The starting design is a 120-residue nanobody (VHH) directed at a thioredoxin family protein from Gammaproteobacteria. It sits mainly against the target's loops, using CDR3 with help from the other CDRs and the framework. All structures and binding outcomes described here are computed, and none has been measured.

Target sequence: MPIIKHLDQQSFTEALFNPEQQGQIAIIYFSASWCQPCKNMQPIFEQLPLYLDSSAINFGIVDIAQSPTLAPMYGIKSVPSIALFNDSRLVAIVAGEVSLQHAITKIRSALPID

Starting nanobody: QVQLVESGGGVVQPGRSLRLSCAASGFTLSNNYVGWYRQAPGKQRELVASIIVSDGSTNYADSVKGRFTISRDNSKNTMYLQMNSLKPEDTAVYYCAKADLFSRSFDFYWGQGTQVTVSS

Modelled complex:
């Protein structure tokens, strides 16, 4: 299993794009170290690769303190948020603390994954 | 009104020290994330040092560990960055920033910045 990467500005951009395949899918968790709901939701996010066909999906975590301009760039205004990218475009956000099943359902409805 | 005002920047030779100050008004430092960021020309703004004021936990970029120290004086509502052993690579505009610990919003508040130039 590919590991979930902690992203900075450059590695975030790289996670969104694969020059060798169309429609690169990236599932990115926006979080802050001081945010207790983020600490609660992180283990749920980290389980997602086990339940999605993850061989072609880039999973990453962005700390908004480390990269304070990324979330505003995409109109993401709160943490925790799971941002769903298809072909470098934000297509949906799963905001707040949600159950693993709820997150999986929202992700499958928004992305072309089985 | 939330304001952050940086001061203490300047031109210095490599190996020297500077101390930056960030005077806060419109809020108290407690219950806040506070950090120093820097931006060199043509580069992205990057975290240098931060503190979660309520518990005192600090974080430093790898490039400044052992050389820079973040600190605060709550009675003056002021945060500091002590920068020792300065290198040309530290040349940047330095910004003070804050976020409310009890808000899930990304509303970072930024100062105007202070220029630090390290050159021989």
């Amino acid at each position: 299993m590919p590991i979930i990467k902690h992203l900075d500005q450059q590695s975030f951009t790289e996670a969104l794009f694969n020059p060798e395949q169309q429609g690169q899918i990236a599932i990115i968790y926006f979080s802050a170290s001081w945010c207790q709901p983020c600490k609660n939701m992180q283990p749920i996010f980290e389980q997602l690769p086990l339940y999605l066909d993850s061989s072609a999906i880039n999973f990453g975590i962005v700390d908004i303190a480390q990269s304070p301009t990324l979330a505003p760039m995409y109109g993401i205004k709160s943490v925790p948020s799971i941002a769903l990218f298809n072909d470098s475009r934000l297509v949906a956000i799963v905001a707040g603390e949600v159950s693993l099943q709820h997150a999986i359902t929202k992700i499958r409805s928004a992305l072309p994954i089985d | 009104q939330v304001q952050l005002v940086e001061s203490g920047g300047g031109v210095v030779q490599p190996g020297r020290s500077l101390r930056l100050s960030c005077a806060a008004s419109g809020f108290t430092l407690s219950n806040n994330y506070v950090g120093w960021y820097r931006q060199a020309p043509g580069k992205q703004r990057e975290l240098v040092a931060s503190i979660i004021v309520s518990d005192g936990s600090t974080n430093y970029a790898d490039s400044v560990k052992g050389r820079f120290t973040i600190s605060r004086d709550n009675s003056k509502n002021t945060m500091y960055l002590q920068m020792n052993s300065l290198k040309p690579e530290d040349t940047a505009v330095y910004y003070c920033a804050k976020a409310d610990l009890f808000s899930r919003s990304f509303d970072f508040y930024w100062g105007q910045g202070t220029q630090v130039t390290v050159s021989s």

Numbering runs sequentially along each chain and follows no antibody scheme. Target residues are always labelled as such, and all others belong to the binder.

Tyr33, Ala99 and Leu101 gather around target Trp34. Phe106 lies against target Ile64, Ala71 and the stretch from Ile76 to Val79, while Arg104 makes a backbone-to-backbone hydrogen bond with target Val79. Tyr37, Phe108 and Trp110 meet target Pro68. From the framework, Tyr37 also hydrogen-bonds to the backbone of target Ala65, and Gln44 bonds to target Gln9. This design is the first template, meaning the best design so far, on which each variant is built.

The first variant, p.Val34Ile + p.Val53Pro + p.Ser54Val, alters one CDR1 and two CDR2 residues, none in steady contact with the target. Its predicted effect on binding is to weaken it, so the template stays. No reliable pose emerges, and the contacts do not explain the loss. Proline restricts the backbone and might distort CDR2, but its effect is not isolated.

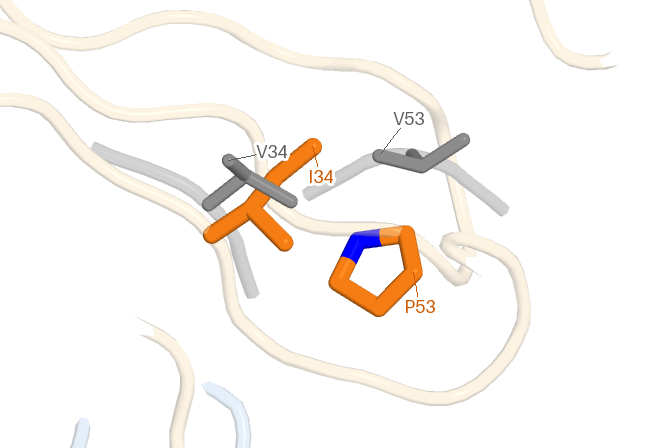
Substitutions p.Val34Ile + p.Val53Pro, with old side chains gray and new ones orange; target residues, blue in close-ups, are too distant to appear here. Only one of the repeated predictions is pictured each time, with dashes for its possible hydrogen bonds; a bond that most other predictions lack is treated as absent in the text.

In p.Leu101Lys + p.Phe106Met, CDR3 exchanges the leucine on target Trp34 and the ring lying between target Ile64 and Val79. Should these substitutions be made, recognition of the target is expected to deteriorate sharply. The variant cannot be placed with confidence. Lysine brings charge to a nonpolar contact and methionine lacks the ring's flat, rigid face, so either could be responsible.

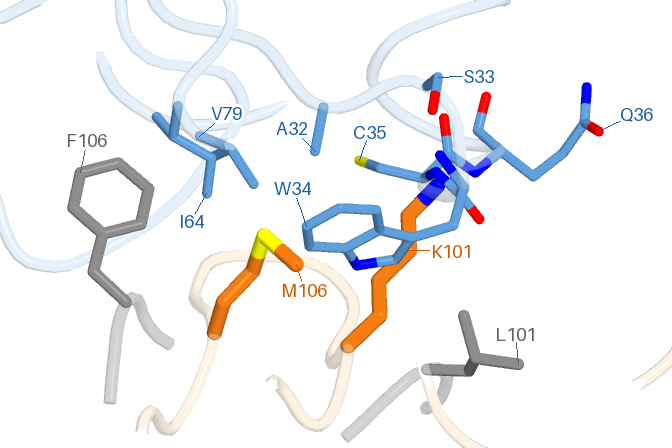
Substitutions p.Leu101Lys + p.Phe106Met laid onto the template's pose, near target Trp34, Cys35, Ile64 and Val79.

The pair p.Ala99Gln + p.Phe106His replaces the same ring along with the alanine touching target Trp34. By prediction, it may render the binder far less potent at binding than the template. Its binding position is uncertain. Both new side chains are more polar, and burying them without hydrogen-bond partners would probably be costly, even though histidine keeps a ring.

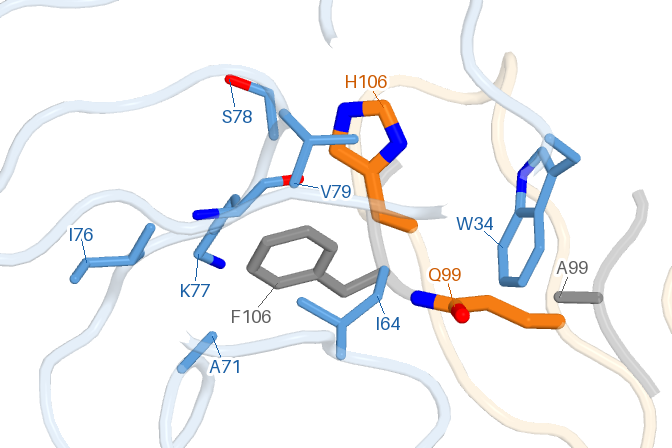
Substitutions p.Ala99Gln + p.Phe106His laid onto the template's pose, with target Trp34, Ile64, Ala71 and Ile76 to Val79.

With p.Ala99Val + p.Arg104Ser, the changes fall on the alanine at target Trp34 and the arginine whose backbone bonds to target Val79. Benchmarked against the template, this variant ranks higher for predicted binding and replaces it. Val99 still rests on target Trp34, whereas Ser104 loses the backbone bond and only grazes target Ser78. The hydrogen bond from Gln44 to target Gln9 also disappears. Valine's added nonpolar bulk plausibly outweighs these losses, although removing the arginine may help too.

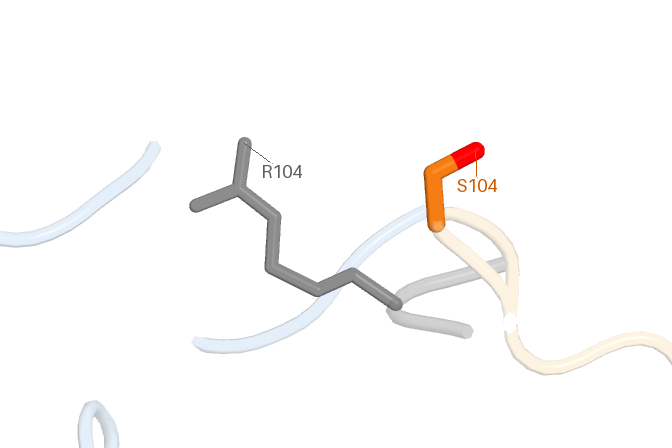
Substitution p.Arg104Ser, with the old binder laid onto the new pose and no target residue near enough to draw.

Next, p.Ile52Leu + p.Phe106Asn + p.Phe108Leu changes a CDR2 contact with target Trp34, the ring beside target Ile76 to Val79, and the ring on target Ile64 and Pro68. Once these substitutions are made, the modelled interaction is severely undermined, and no dependable pose remains. Losing both rings around target Ile64 seems a likelier cause than exchanging isoleucine for its isomer.

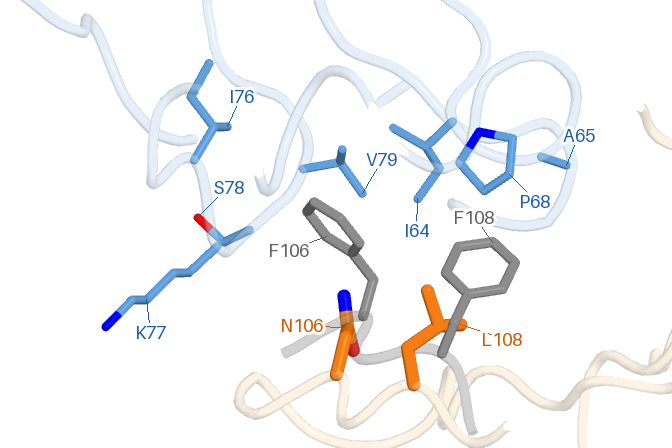
Substitutions p.Phe106Asn + p.Phe108Leu laid onto the template's pose, near target Ile64, Pro68 and Ile76 to Val79.

The variant p.Leu101Trp + p.Phe106Asp returns to the leucine on target Trp34 and the ring spanning target Ile64 and Val79. What it does to computed binding is weaken it greatly. The model settles on no clear arrangement. Aspartate would put a charge against a largely nonpolar patch, and tryptophan may be too bulky at position 101.

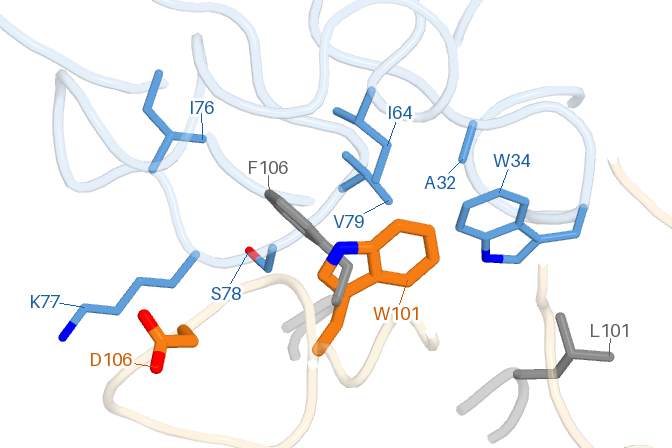
Substitutions p.Leu101Trp + p.Phe106Asp laid onto the template's pose, beside target Trp34, Ile64 and Ile76 to Val79.

In p.Tyr33Gly + p.Phe108Ile, the outgoing tyrosine touches target Trp34 and Ala65, and the phenylalanine touches target Ile64 and Pro68. Should both be replaced, predicted recognition will deteriorate badly. There is no trustworthy pose to inspect. Glycine removes a side chain altogether and isoleucine offers less reach than a ring, so packing probably suffers in two places.

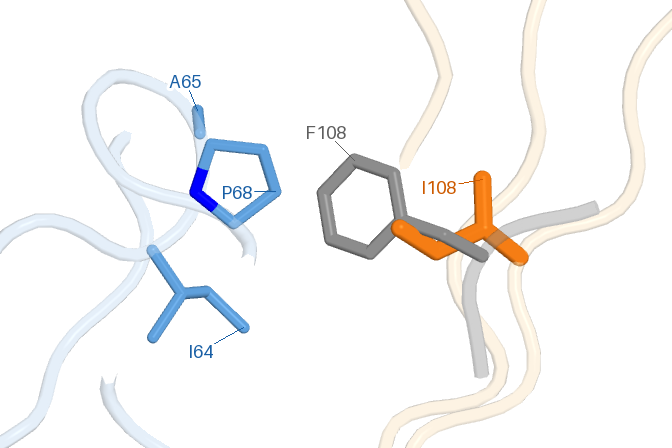
Substitution p.Phe108Ile with target Ile64, Ala65 and Pro68.

The combination p.Asn59Asp + p.Phe108Leu alters that same phenylalanine and a CDR2 asparagine that just brushes target Gln66. It may leave the binder much less potent than the template, according to the prediction. Its contacts cannot be assigned reliably. Because Asn59 is peripheral, suspicion falls on the lost ring, though the added negative charge cannot be cleared.

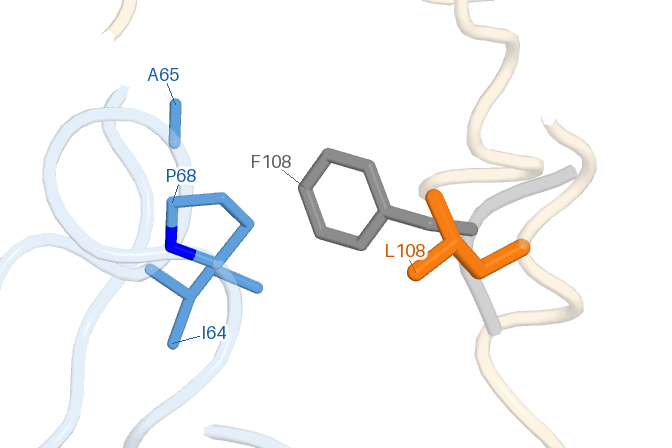
Substitution p.Phe108Leu laid onto the template's pose, next to target Ile64, Ala65 and Pro68.

With p.Ile52Thr + p.Leu101Phe + p.Ser104Glu, two residues on target Trp34 change, as does the serine grazing target Ser78. Set against the template, the variant ranks lower for computed binding. Phe101 reaches target Trp34, Cys35 and Val79, Glu104 restores the backbone bond to target Val79, and Phe108 picks up target Ala65. Thr52, however, has no steady contact. Losing the isoleucine's packing may cost more than the additions return, or the new ring or charge may fit poorly.

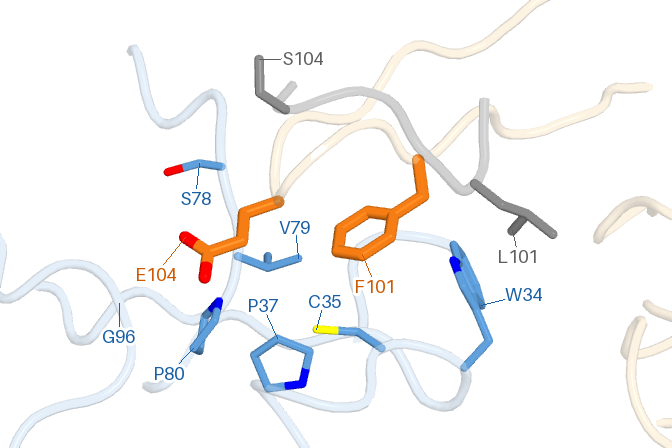
Substitutions p.Leu101Phe + p.Ser104Glu among target Trp34, Cys35, Pro37, Ser78, Val79 and Pro80.

The pair p.Ile52Arg + p.Phe108Leu replaces the isoleucine on target Trp34 and the ring on target Ile64 and Pro68. Once it is introduced, the predicted interaction is heavily undermined, with no convincing placement. A long, charged arginine may suit the isoleucine's site poorly. Leu108 also recurs in large losses with different partners, which suggests that hydrophobic character alone is insufficient there.

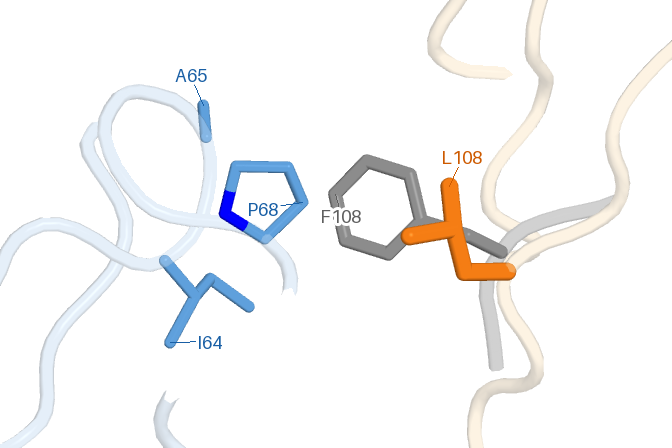
Target Ile64, Ala65 and Pro68 around p.Phe108Leu, with the variant laid onto the template's pose.

In p.Val99Ile + p.Phe102Val + p.Ser105Asp, the old valine rests on target Trp34, the phenylalanine has no steady partner, and the serine skims target Lys77. The predicted effect on binding is to strengthen it greatly, and this variant becomes the template. Ile99 touches both target Trp34 and Ala65, Val102 stays free, and Asp105 lightly meets target Lys77 and Ser78.

Nearby, Leu101 moves from target Trp34 to target Cys35 and Val79, and Ser104 gains the backbone bond to target Val79. Framework Leu47 leaves target Gln66. Isoleucine may fill its site better and reseat the loop, while aspartate could be attracted to the target lysine, but the credit cannot be divided among the three substitutions.

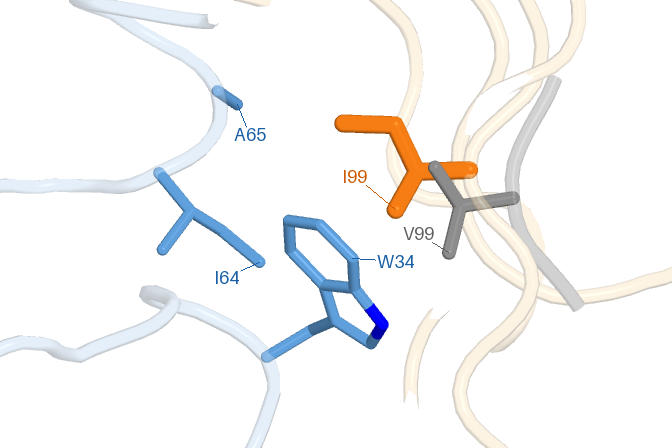
Substitution p.Val99Ile with target Trp34, Ile64 and Ala65.

Next, p.Ile99Pro + p.Ser104Glu + p.Phe108Ile changes the isoleucine on target Trp34 and Ala65, the serine bonded to target Val79, and the ring now touching target Ile64, Pro68 and Pro72. Should these be made, recognition is predicted to deteriorate steeply. The pose is unresolved. Proline could bend the base of CDR3, adding to the likely cost of removing the ring at position 108.

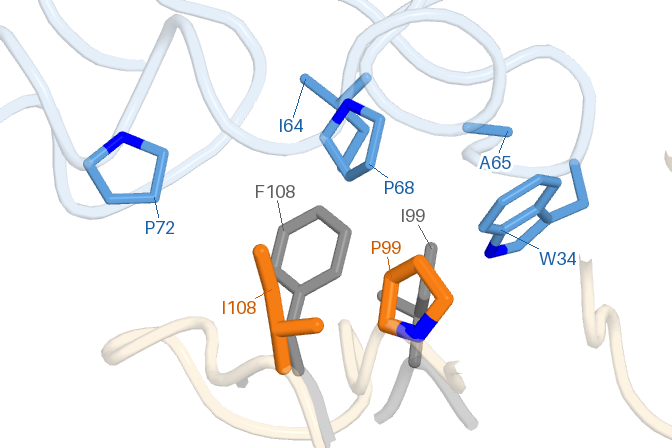
Substitutions p.Ile99Pro + p.Phe108Ile near target Trp34, Ile64, Ala65, Pro68 and Pro72.

The variant p.Asn59Tyr + p.Asp105Tyr + p.Phe108Lys alters that ring and two light contacts, those of Asn59 with target Gln66 and Asp105 with target Lys77 and Ser78. In the model, it may make the binder far less potent than the template. No credible complex is found. Lysine's charge seems ill suited to the isoleucine and prolines of this target surface, though either tyrosine may contribute.

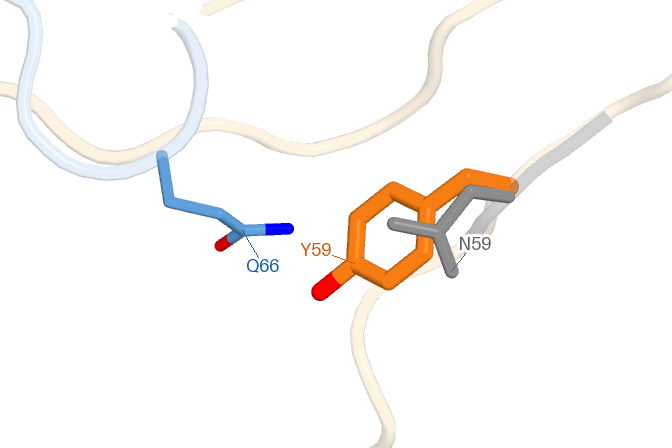
Substitution p.Asn59Tyr laid onto the template's pose, beside target Gln66.

With p.Ser54Ile + p.Ile99Ala, a serine without steady contact changes, and the isoleucine on target Trp34 and Ala65 reverts to the starting residue. Benchmarked against the template, the variant ranks far lower for predicted binding. Ile54 finds no steady partner, and Ala99 keeps only target Trp34. Leu101 leaves target Cys35 and Val79 and returns to target Trp34. This reversal supports the idea that bulk at position 99 sets the loop's position, although an indirect effect of Ile54 remains possible.

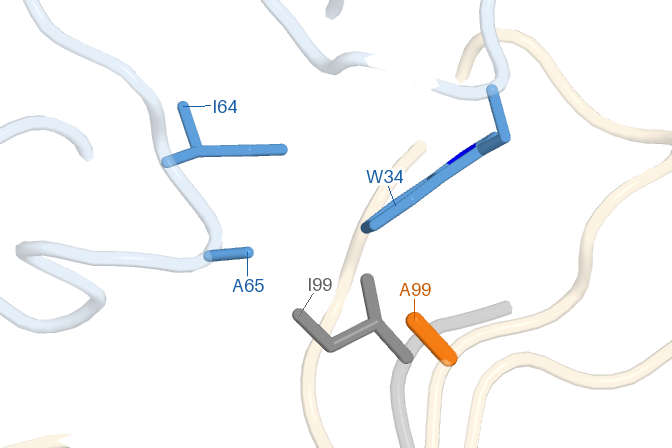
Substitution p.Ile99Ala with target Trp34, Ile64 and Ala65.

In p.Asn32Trp + p.Leu101Phe + p.Ser104Met, the old asparagine brushes target Trp34, the leucine lies on target Cys35 and Val79, and the serine bonds to the latter's backbone. Once all three are replaced, the computed interaction is undermined. Trp32 has no steady contact, Phe101 adds target Trp34, and Met104 keeps the backbone bond while lying against target Pro37, Val79 and Pro80. Leu47 regains target Gln66, but Phe106 loses target Ile76 and Phe108 loses target Ile64. The larger side chains may win their contacts by unseating these two rings.

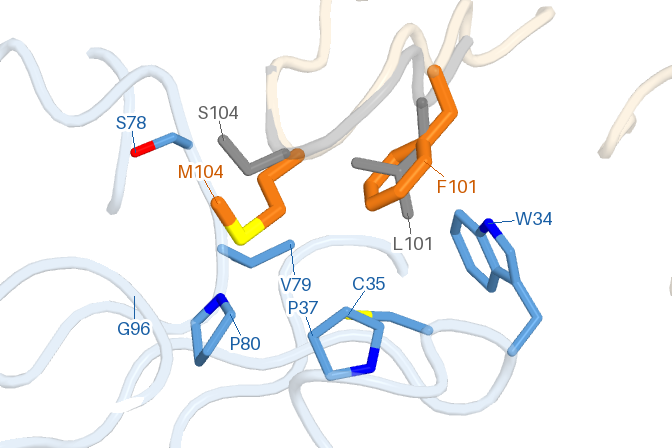
Substitutions p.Leu101Phe + p.Ser104Met among target Trp34, Cys35, Pro37, Val79 and Pro80.

The pair p.Ile99Arg + p.Asp105Glu exchanges the isoleucine on target Trp34 and Ala65 and the aspartate skimming target Lys77 and Ser78. It is predicted to render the binder much less potent than the template. No binding position is well supported. Since glutamate preserves the charge at position 105, the likelier problem is a long, charged arginine in a nonpolar site.

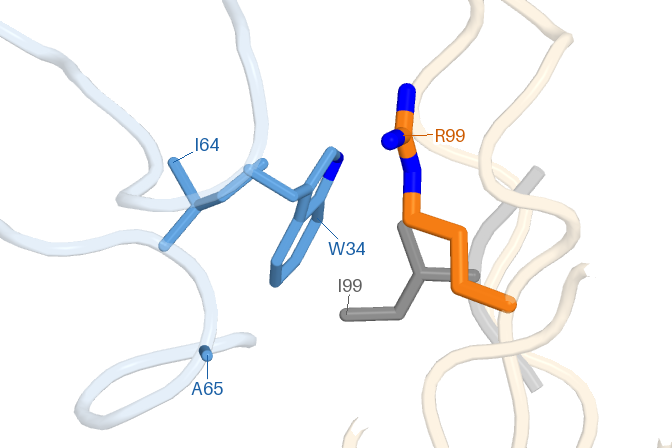
Substitution p.Ile99Arg with target Trp34, Ile64 and Ala65.

The variant p.Ser103Gly + p.Asp107Tyr changes two CDR3 residues that have no steady contact with the target. Compared with the template, it ranks higher for predicted binding and is carried forward. Neither new residue engages the target steadily, although Asn32 now settles against target Trp34. The contacts explain little here. Glycine may ease a turn, or replacing aspartate may favor the loop's bound shape.

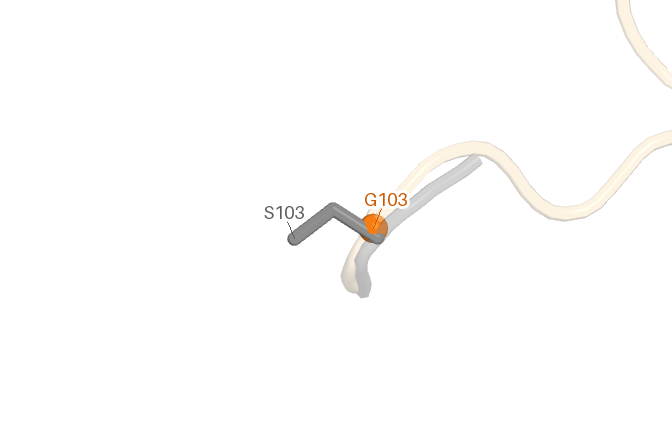
Substitution p.Ser103Gly, with no target residue close enough to draw.

That variant is the best design overall, with a confidently modelled interface and far better predicted binding than the start. It carries p.Ala99Ile + p.Phe102Val + p.Ser103Gly + p.Arg104Ser + p.Ser105Asp + p.Asp107Tyr, all in CDR3.

Final nanobody: QVQLVESGGGVVQPGRSLRLSCAASGFTLSNNYVGWYRQAPGKQRELVASIIVSDGSTNYADSVKGRFTISRDNSKNTMYLQMNSLKPEDTAVYYCAKIDLVGSDFYFYWGQGTQVTVSS

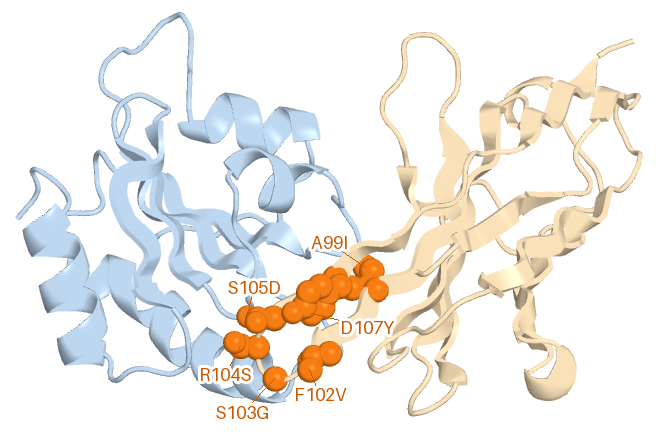
The whole final complex, with the target pale blue, the binder pale orange and side chains that differ from the start as orange spheres.

The predictions favor a binder that covers two neighboring nonpolar areas of this target. Around target Trp34 and Ala65, they favor a branched aliphatic residue at position 99, with isoleucine in the best designs, supported by Tyr33 and Ile52. Leu101 extends this contact to target Cys35 and Val79. Around target Ile64, they favor phenylalanine at both 106 and 108, with Tyr37 and Trp110 helping to cover target Pro68. Every variant that replaces either phenylalanine fares far worse, although each also carries other substitutions.

Along the adjoining target loop, the final model has backbone hydrogen bonds from Ser104 to target Val79 and from Phe106 to target Lys77. A small serine suffices at 104, with aspartate beside it at 105. Positions 102, 103 and 107 accept change without steadily touching the target. The predictions argue against charged or polar side chains at the nonpolar contacts, against alanine or proline at 99, and against enlarging 101 or 104 simply to touch more of the target.